# Designing an antibody against a Hyphomicrobium DUF3572 protein

The target is a DUF3572 domain-containing protein from unclassified Hyphomicrobium.

Target sequence, possibly a single domain: MQSDRAESIGVSALLFLAGETDRLVRFLTLTGLGPAELRAESRSPRILAAVLEHLLQDESLLLVFCASDSVPPEDIAPARRLLAEIAGEIDDPEFSA

Starting antibody Fv, numbered sequentially along each chain: VH: QVQLVQSGAEVKKPGESVKVSCKASGYTFTDYAIHWVRQAPGQGLEWMGWISPLDGDTQYNEKFKGRVTITADKSTSTAYMELSSLRSEDTAVYYCARLPYRRSYWGQGTTVTVSS VL: DIQMTQSPSSLSASVGDRVTITCKASQNIYKWLAWYQQKPGKAPKLLISSASRLQSGVPSRFSGSGSGTDFTLTISSLQPEDFATYFCQQYEEDPLTFGQGTKVEIK

Co-folded model of the target and the binder:
Amino acid sequence: MQSDRAESIGVSALLFLAGETDRLVRFLTLTGLGPAELRAESRSPRILAAVLEHLLQDESLLLVFCASDSVPPEDIAPARRLLAEIAGEIDDPEFSA
Amino acid sequence: QVQLVQSGAEVKKPGESVKVSCKASGYTFTDYAIHWVRQAPGQGLEWMGWISPLDGDTQYNEKFKGRVTITADKSTSTAYMELSSLRSEDTAVYYCARLPYRRSYWGQGTTVTVSS
Amino acid sequence: DIQMTQSPSSLSASVGDRVTITCKASQNIYKWLAWYQQKPGKAPKLLISSASRLQSGVPSRFSGSGSGTDFTLTISSLQPEDFATYFCQQYEEDPLTFGQGTKVEIK
Repeated sequence: MQSDRAESIGVSALLFLAGETDRLVRFLTLTGLGPAELRAESRSPRILAAVLEHLLQDESLLLVFCASDSVPPEDIAPARRLLAEIAGEIDDPEFSA
Repeated sequence: QVQLVQSGAEVKKPGESVKVSCKASGYTFTDYAIHWVRQAPGQGLEWMGWISPLDGDTQYNEKFKGRVTITADKSTSTAYMELSSLRSEDTAVYYCARLPYRRSYWGQGTTVTVSS
Repeated sequence: DIQMTQSPSSLSASVGDRVTITCKASQNIYKWLAWYQQKPGKAPKLLISSASRLQSGVPSRFSGSGSGTDFTLTISSLQPEDFATYFCQQYEEDPLTFGQGTKVEIK
């Protein structure tokens, strides 16, 4: 999967959550993120990976997103993994210790 | 460990500009926005704006009306805040910060004194 | 802009006292409120985010509550190191805004 594709899926997923207050509030509550962080960091691979991880943990919500935005459900996990790798959460020795 | 280290104190005259640096270490610089917050003597905290070092996107407090410019240099992991057309009311401690997520980190502060 | 109003502006208390500080937002900020402690000459230190989420390393005597417009910081048994100024801050929308602060002093 290309990084542009993963970013596109992540951005679409974030917009999907932000389109309904209950979905957005739940995501922010479970992750500990705030709305200001989303505004300032919405294109960060770290944030986009967190969005996709949230969807992967809620199958019914994941399927609604995938249907509404025409994203194959099988693309979500690879997109999350690539975004997490770009963010350096897995492969950066300074941050993964 | 995450650190934000700011440049030293500045003494300026009204009408001049000041540029404060904030060097980040201990994390992936492009993953987080850097905010600038100031505190006048004996006063509360005032948010000035943020920058995303990933793409250079910024948001400013309209109170400063184009007098503030926030930039970032990815190659040095350093953010900058420049305030122009200084007034005596701009005398304050200026902080850079990674603001609330799981944890916040603040620079040590930079005192800017504006006096005639 | 969202105005944040703290009460009281200052208070005097003794070691062991229960201290309560309130913060009122001018509009609904859900639970997107942080509490900071600041000692003279130091940067603010985050105590609580999301109205009630205690930060790592912050003593359990600190607690936060509230949602919507009304929020409370409680120190259940004041310690000598807790004499400081406390600020609330909303992060629902830009511009981010802070309360005016509450100075907690020795009685």

All structures and outcomes here come from computation, not laboratory measurement.

## Design 1

Problem: Is the antibody predicted to bind better with heavy-chain D to N at position 31, P to H at 100 and R to Q at 102?

Solution: Yes, better, making this the running best. Heavy-chain P100 only grazes target E37, whereas histidine packs against target E37 and E41 and hydrogen-bonds to E41 and R46. Heavy-chain N31 and Q102 add hydrogen bonds to the target backbone at A87 and T31, respectively. Any of the substitutions could contribute.

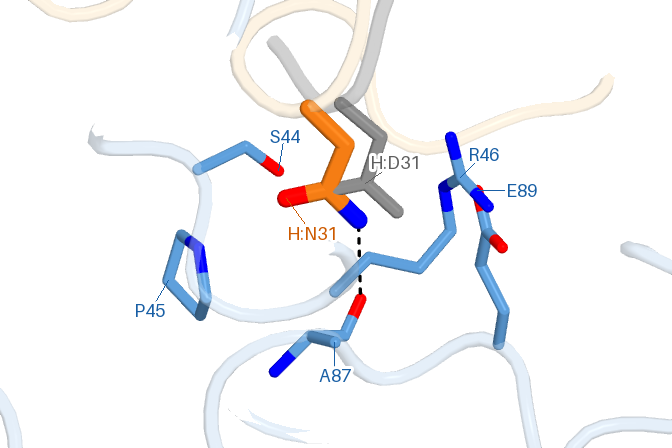
Heavy-chain D (gray) to N (orange) at position 31, with target S44, R46 and A87 (blue). These views use one predicted model apiece and draw its polar contacts as dashes; only those that persist from model to model count as bonds in the text.

## Design 2

Problem: Determine whether predicted binding rises after heavy-chain S to E at position 52, plus light-chain Y to K at 91 and E to D at 93.

Solution: No, it falls sharply. No reliable pose emerges, so the new contacts are unknown. Light-chain Y91 normally rests on target G34, P35 and A36, a patch that may suit a ring better than a charged lysine.

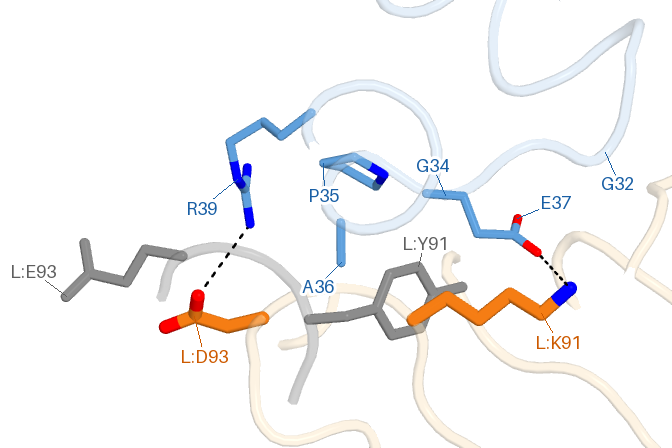
Light-chain Y to K at position 91 and E to D at 93, with target P35, A36 and R39.

## Design 3

Problem: Would heavy-chain N to L at position 31 and Y to F at 101 help or hurt the modelled interaction?

Solution: Hurt. Leucine packs against target P45 but lacks asparagine's amide for hydrogen-bonding to the target A87 backbone. Heavy-chain 101 also loses its backbone hydrogen bond to target E37. The added packing apparently cannot compensate.

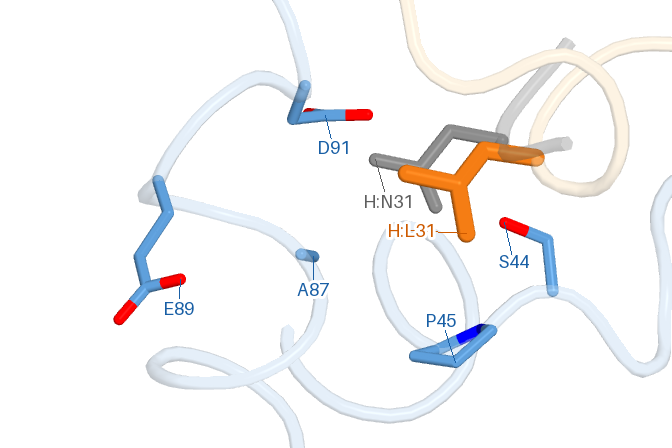
Heavy-chain N to L at position 31, with target S44, P45 and A87.

## Design 4

Problem: How do heavy-chain N to P at position 31, L to F at 99 and Y to V at 101 affect recognition?

Solution: Predicted recognition suffers. Proline, which cannot donate hydrogen bonds, loses asparagine's links to target S44 and A87. Valine meets target L33, but the bond to target E37 disappears. Phenylalanine, like leucine before it, only brushes the target.

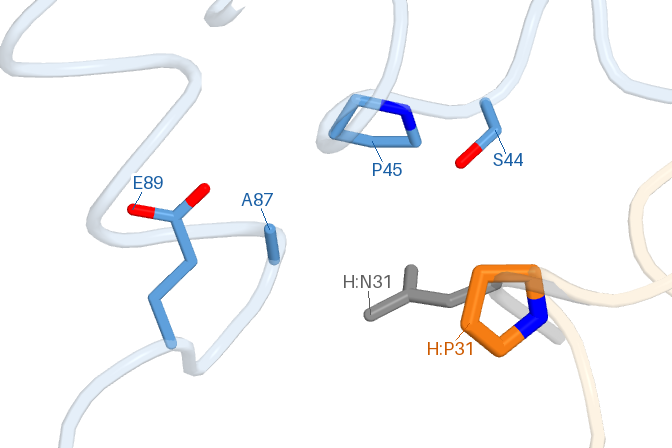
Heavy-chain N to P at position 31, with target S44, P45 and A87.

## Design 5

Problem: Weaker or stronger: the antibody with heavy-chain N to I at position 31 and light-chain Y to H at 91?

Solution: Much weaker, by prediction. The pose is too uncertain to interpret, but isoleucine removes the amide that bonds to target A87, and histidine may cover target G34 to A36 less well than tyrosine.

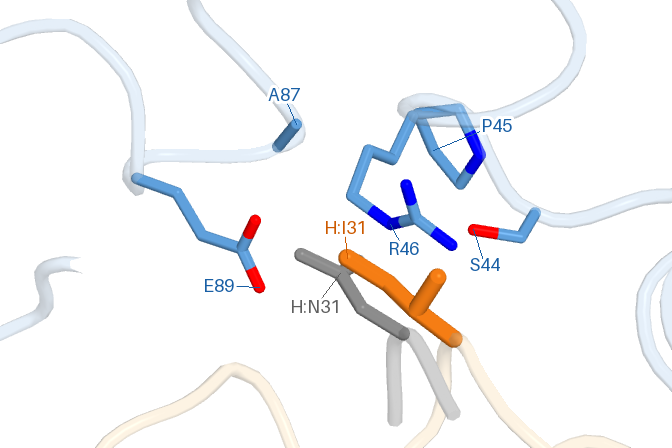
Heavy-chain N to I at position 31, overlaid on the earlier pose, with target S44 and A87.

## Design 6

Problem: Claim: heavy-chain N to L at position 31 with W to Q at 50 beats the running best. Agree or disagree?

Solution: Disagree; it is predicted to bind far worse, with no dependable pose. Besides losing the amide at heavy-chain 31, it gives up the broad ring lying against target R39 and A40, which flexible glutamine probably cannot replace.

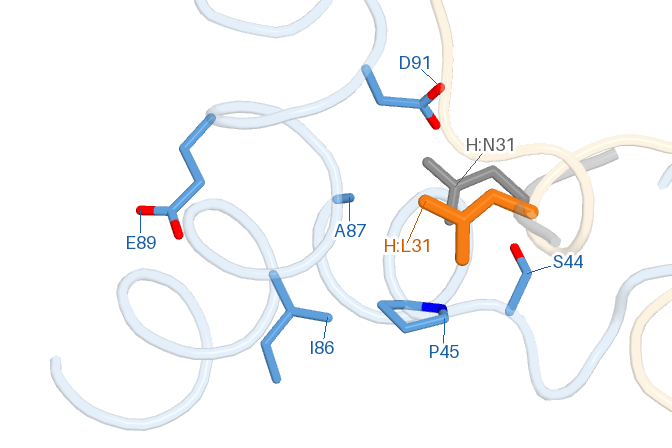
Heavy-chain N to L at position 31, with target S44, I86 and A87.

## Design 7

Problem: Does the antibody bind better with heavy-chain H to G at position 100 and Q to R at 102, plus light-chain A to T at 51?

Solution: No, predicted binding is much worse. Without a trustworthy pose the cause is uncertain, though glycine leaves no side chain to reach histidine's partners, target E37, E41 and R46, and may loosen the loop.

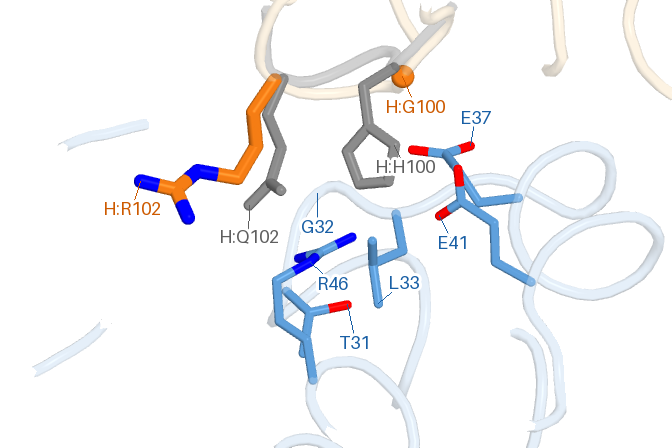
Heavy-chain H to G at position 100 and Q to R at 102, overlaid on the earlier pose, with target T31, E37 and E41.

## Design 8

Problem: Determine whether predicted binding rises after heavy-chain T to R at position 28 and Q to R at 102.

Solution: Yes, it rises, and this becomes the running best. Where threonine only skims target A87, the longer heavy-chain R28 packs against it and hydrogen-bonds to the target I86 backbone. Restored heavy-chain R102 keeps glutamine's contacts and reaches target A97. Neighbouring heavy-chain R103 gains a salt bridge to target E94, so engaging the target's acidic tail may help.

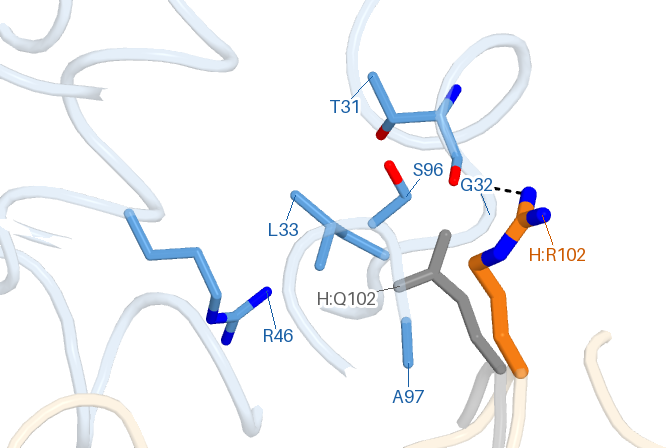
Heavy-chain Q to R at position 102, with target T31, G32 and A97.

## Design 9

Problem: Would heavy-chain N to Y at position 31, Y to Q at 32 and R to N at 103 help or hurt the modelled interaction?

Solution: Hurt, badly. The pose shifts, heavy-chain 31 loses its hydrogen bonds to target S44 and A87, and glutamine scarcely meets target R46, where tyrosine packs. Neutral asparagine cannot keep the salt bridge to target E94.

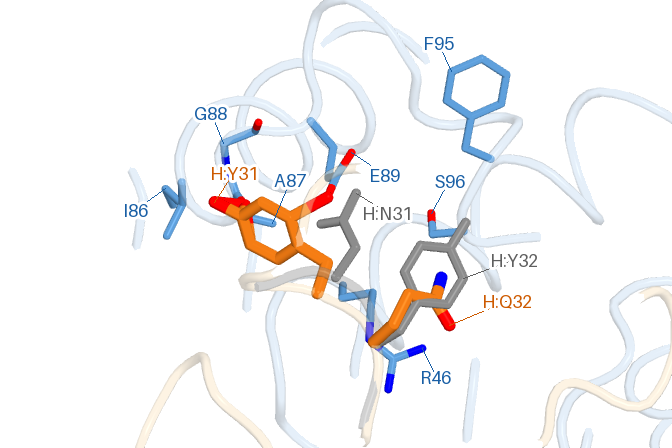
Heavy-chain N to Y at position 31 and Y to Q at 32, with the old antibody overlaid on the new pose near target R46 and I86.

## Design 10

Problem: What happens to recognition with heavy-chain Y to H at position 101, plus light-chain Y to N at 30 and E to V at 92?

Solution: Predicted recognition improves, giving a new running best. Heavy-chain H101 keeps tyrosine's contacts with target E37, adds hydrogen bonds to that residue and the target T31 backbone, and nestles against target G32 and L33. A compact polar ring seems to suit this spot, though the other substitutions may contribute. Light-chain 92 switches its backbone hydrogen bond from target R39 to A36, while light-chain N30 makes little contact.

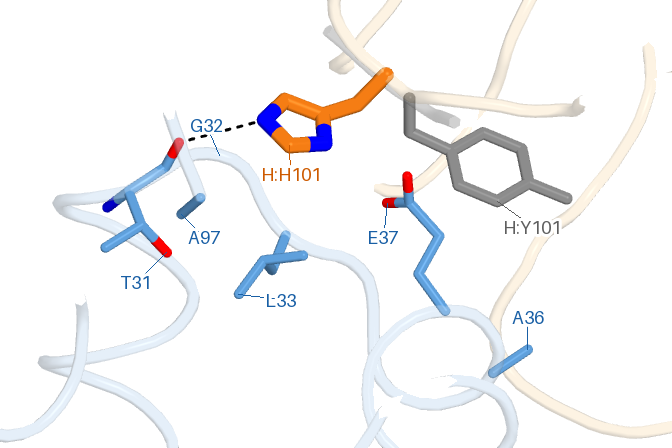
Heavy-chain Y to H at position 101, with target T31, G32, L33 and E37.

## Design 11

Problem: Weaker or stronger: the antibody with heavy-chain L to Q at position 99 and light-chain Y to N at 91?

Solution: Weaker, by prediction. Light-chain N91 keeps the backbone hydrogen bond to target A36 but loses tyrosine's packing against target G34 and E37, suggesting that the ring matters. Heavy-chain 99 hardly contacts the target either way.

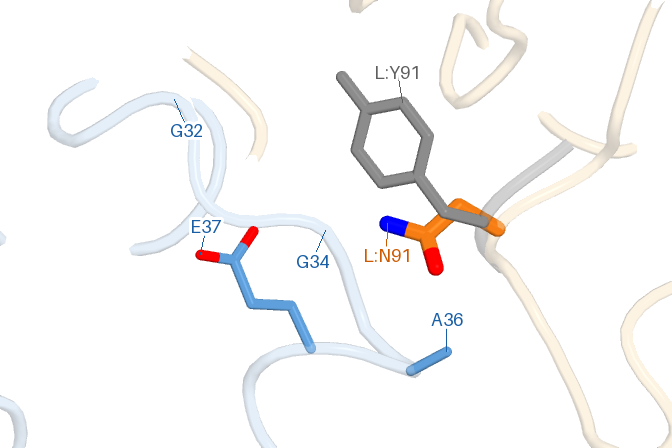
Light-chain Y to N at position 91, with target G34, A36 and E37.

## Design 12

Problem: Claim: heavy-chain L to Y at position 99 with R to F at 103 beats the running best. Agree or disagree?

Solution: Disagree; computed binding is far worse. Tyrosine gains packing against target E37, but uncharged phenylalanine forfeits the salt bridge to target E94 and finds no lasting contact instead. Heavy-chain N31 also loses its bond to target S44.

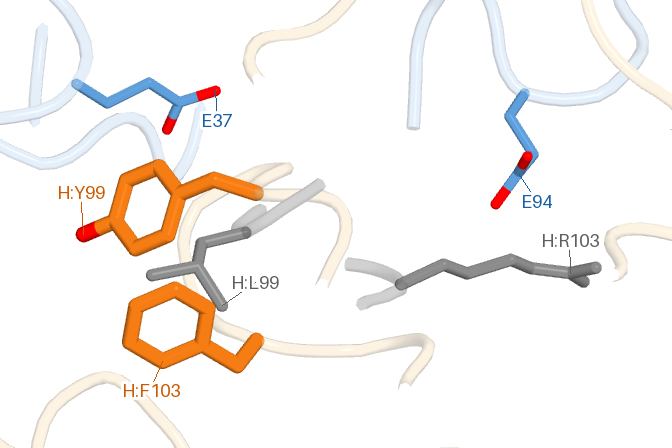
Heavy-chain L to Y at position 99 and R to F at 103, with target E37 and E94.

## Design 13

Problem: Does the antibody bind better with heavy-chain N to Y at position 31 and L to I at 99?

Solution: No, it is expected to bind much worse. Tyrosine lies against target P45 and I86, sacrificing asparagine's hydrogen bonds to target S44, R46 and A87. Isoleucine makes no stable contact, and the salt bridge to target E94 disappears. Bulk seems a poor trade for these polar links.

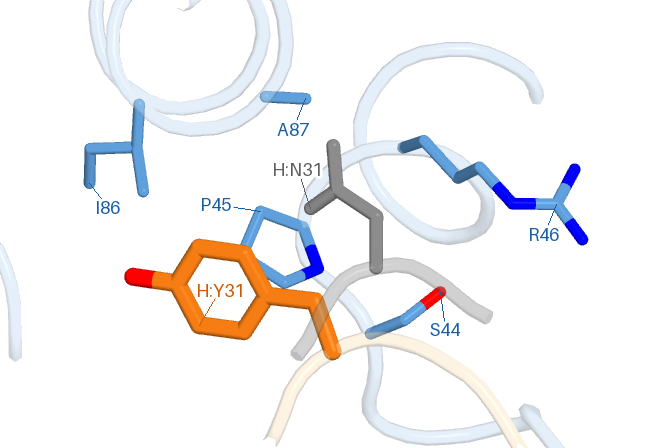
Heavy-chain N to Y at position 31, with target P45, I86 and A87.

## Design 14

Problem: Determine whether predicted binding rises after heavy-chain Y to L at position 32 and L to K at 54.

Solution: No, it falls steeply. Heavy-chain Y32 spans target E41 and R46, whereas leucine reaches only E41. Lysine exchanges packing against target R43 for a salt bridge to target E7, which apparently does not offset the losses.

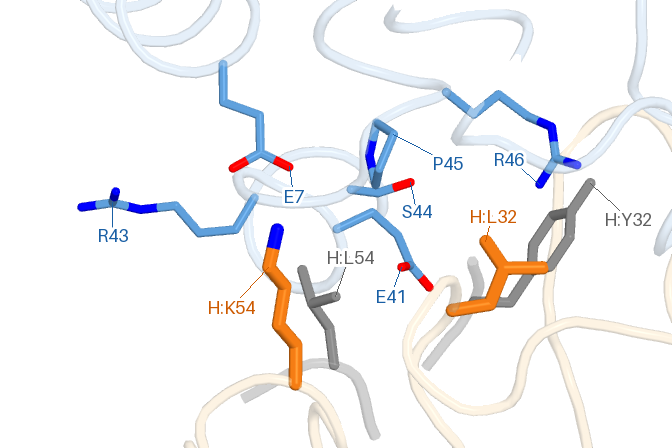
Heavy-chain Y to L at position 32 and L to K at 54, with target E7, E41, R43 and R46.

## Design 15

Problem: Would heavy-chain N to T at position 31, Y to R at 32 and H to R at 101 help or hurt the modelled interaction?

Solution: Hurt, severely. Heavy-chain R101 forms a salt bridge with target E37, but both new arginines sit close to target R46, probably causing repulsion. Threonine also loses asparagine's hydrogen bonds.

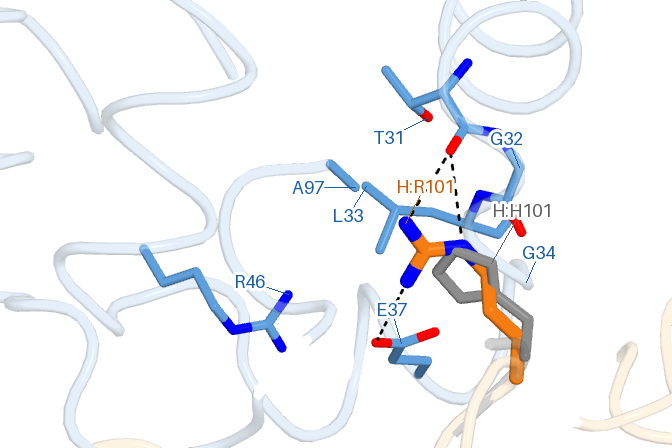
Heavy-chain H to R at position 101, with target T31, E37 and R46.

## What this target wants

Design 10 is the overall best, predicted to bind far better than the start, with a confidently modelled interface. It carries heavy-chain R28, N31, H100 and H101, plus light-chain N30 and V92.

Final sequence: VH: QVQLVQSGAEVKKPGESVKVSCKASGYRFTNYAIHWVRQAPGQGLEWMGWISPLDGDTQYNEKFKGRVTITADKSTSTAYMELSSLRSEDTAVYYCARLHHRRSYWGQGTTVTVSS VL: DIQMTQSPSSLSASVGDRVTITCKASQNINKWLAWYQQKPGKAPKLLISSASRLQSGVPSRFSGSGSGTDFTLTISSLQPEDFATYFCQQYVEDPLTFGQGTKVEIK

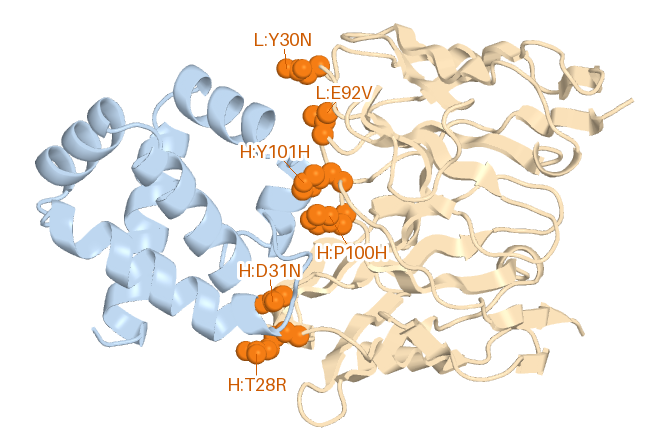
The final complex, with the target pale blue, the antibody pale orange and changed side chains as orange spheres.

Because substitutions always come in groups, individual preferences are inferences. On the heavy chain, the predictions favor compact hydrogen-bonding side chains: N31 by target S44 and A87, H100 by target A97, and H101 by target T31 and E37. Long, positive heavy-chain R28 and R103 reach the target's I86 backbone and acidic E94, respectively.

For packing, they favor aromatic rings at heavy-chain 32 and 50, against target E41, R46 and A40, and leucine at heavy-chain 54, against target R43. Light-chain Y91 and the never-varied light-chain W32 cover the region around target G34.

The predictions discourage replacing heavy-chain N31 with hydrophobic residues, shrinking light-chain Y91, removing the charge at heavy-chain 103 or crowding target R46 with positive side chains.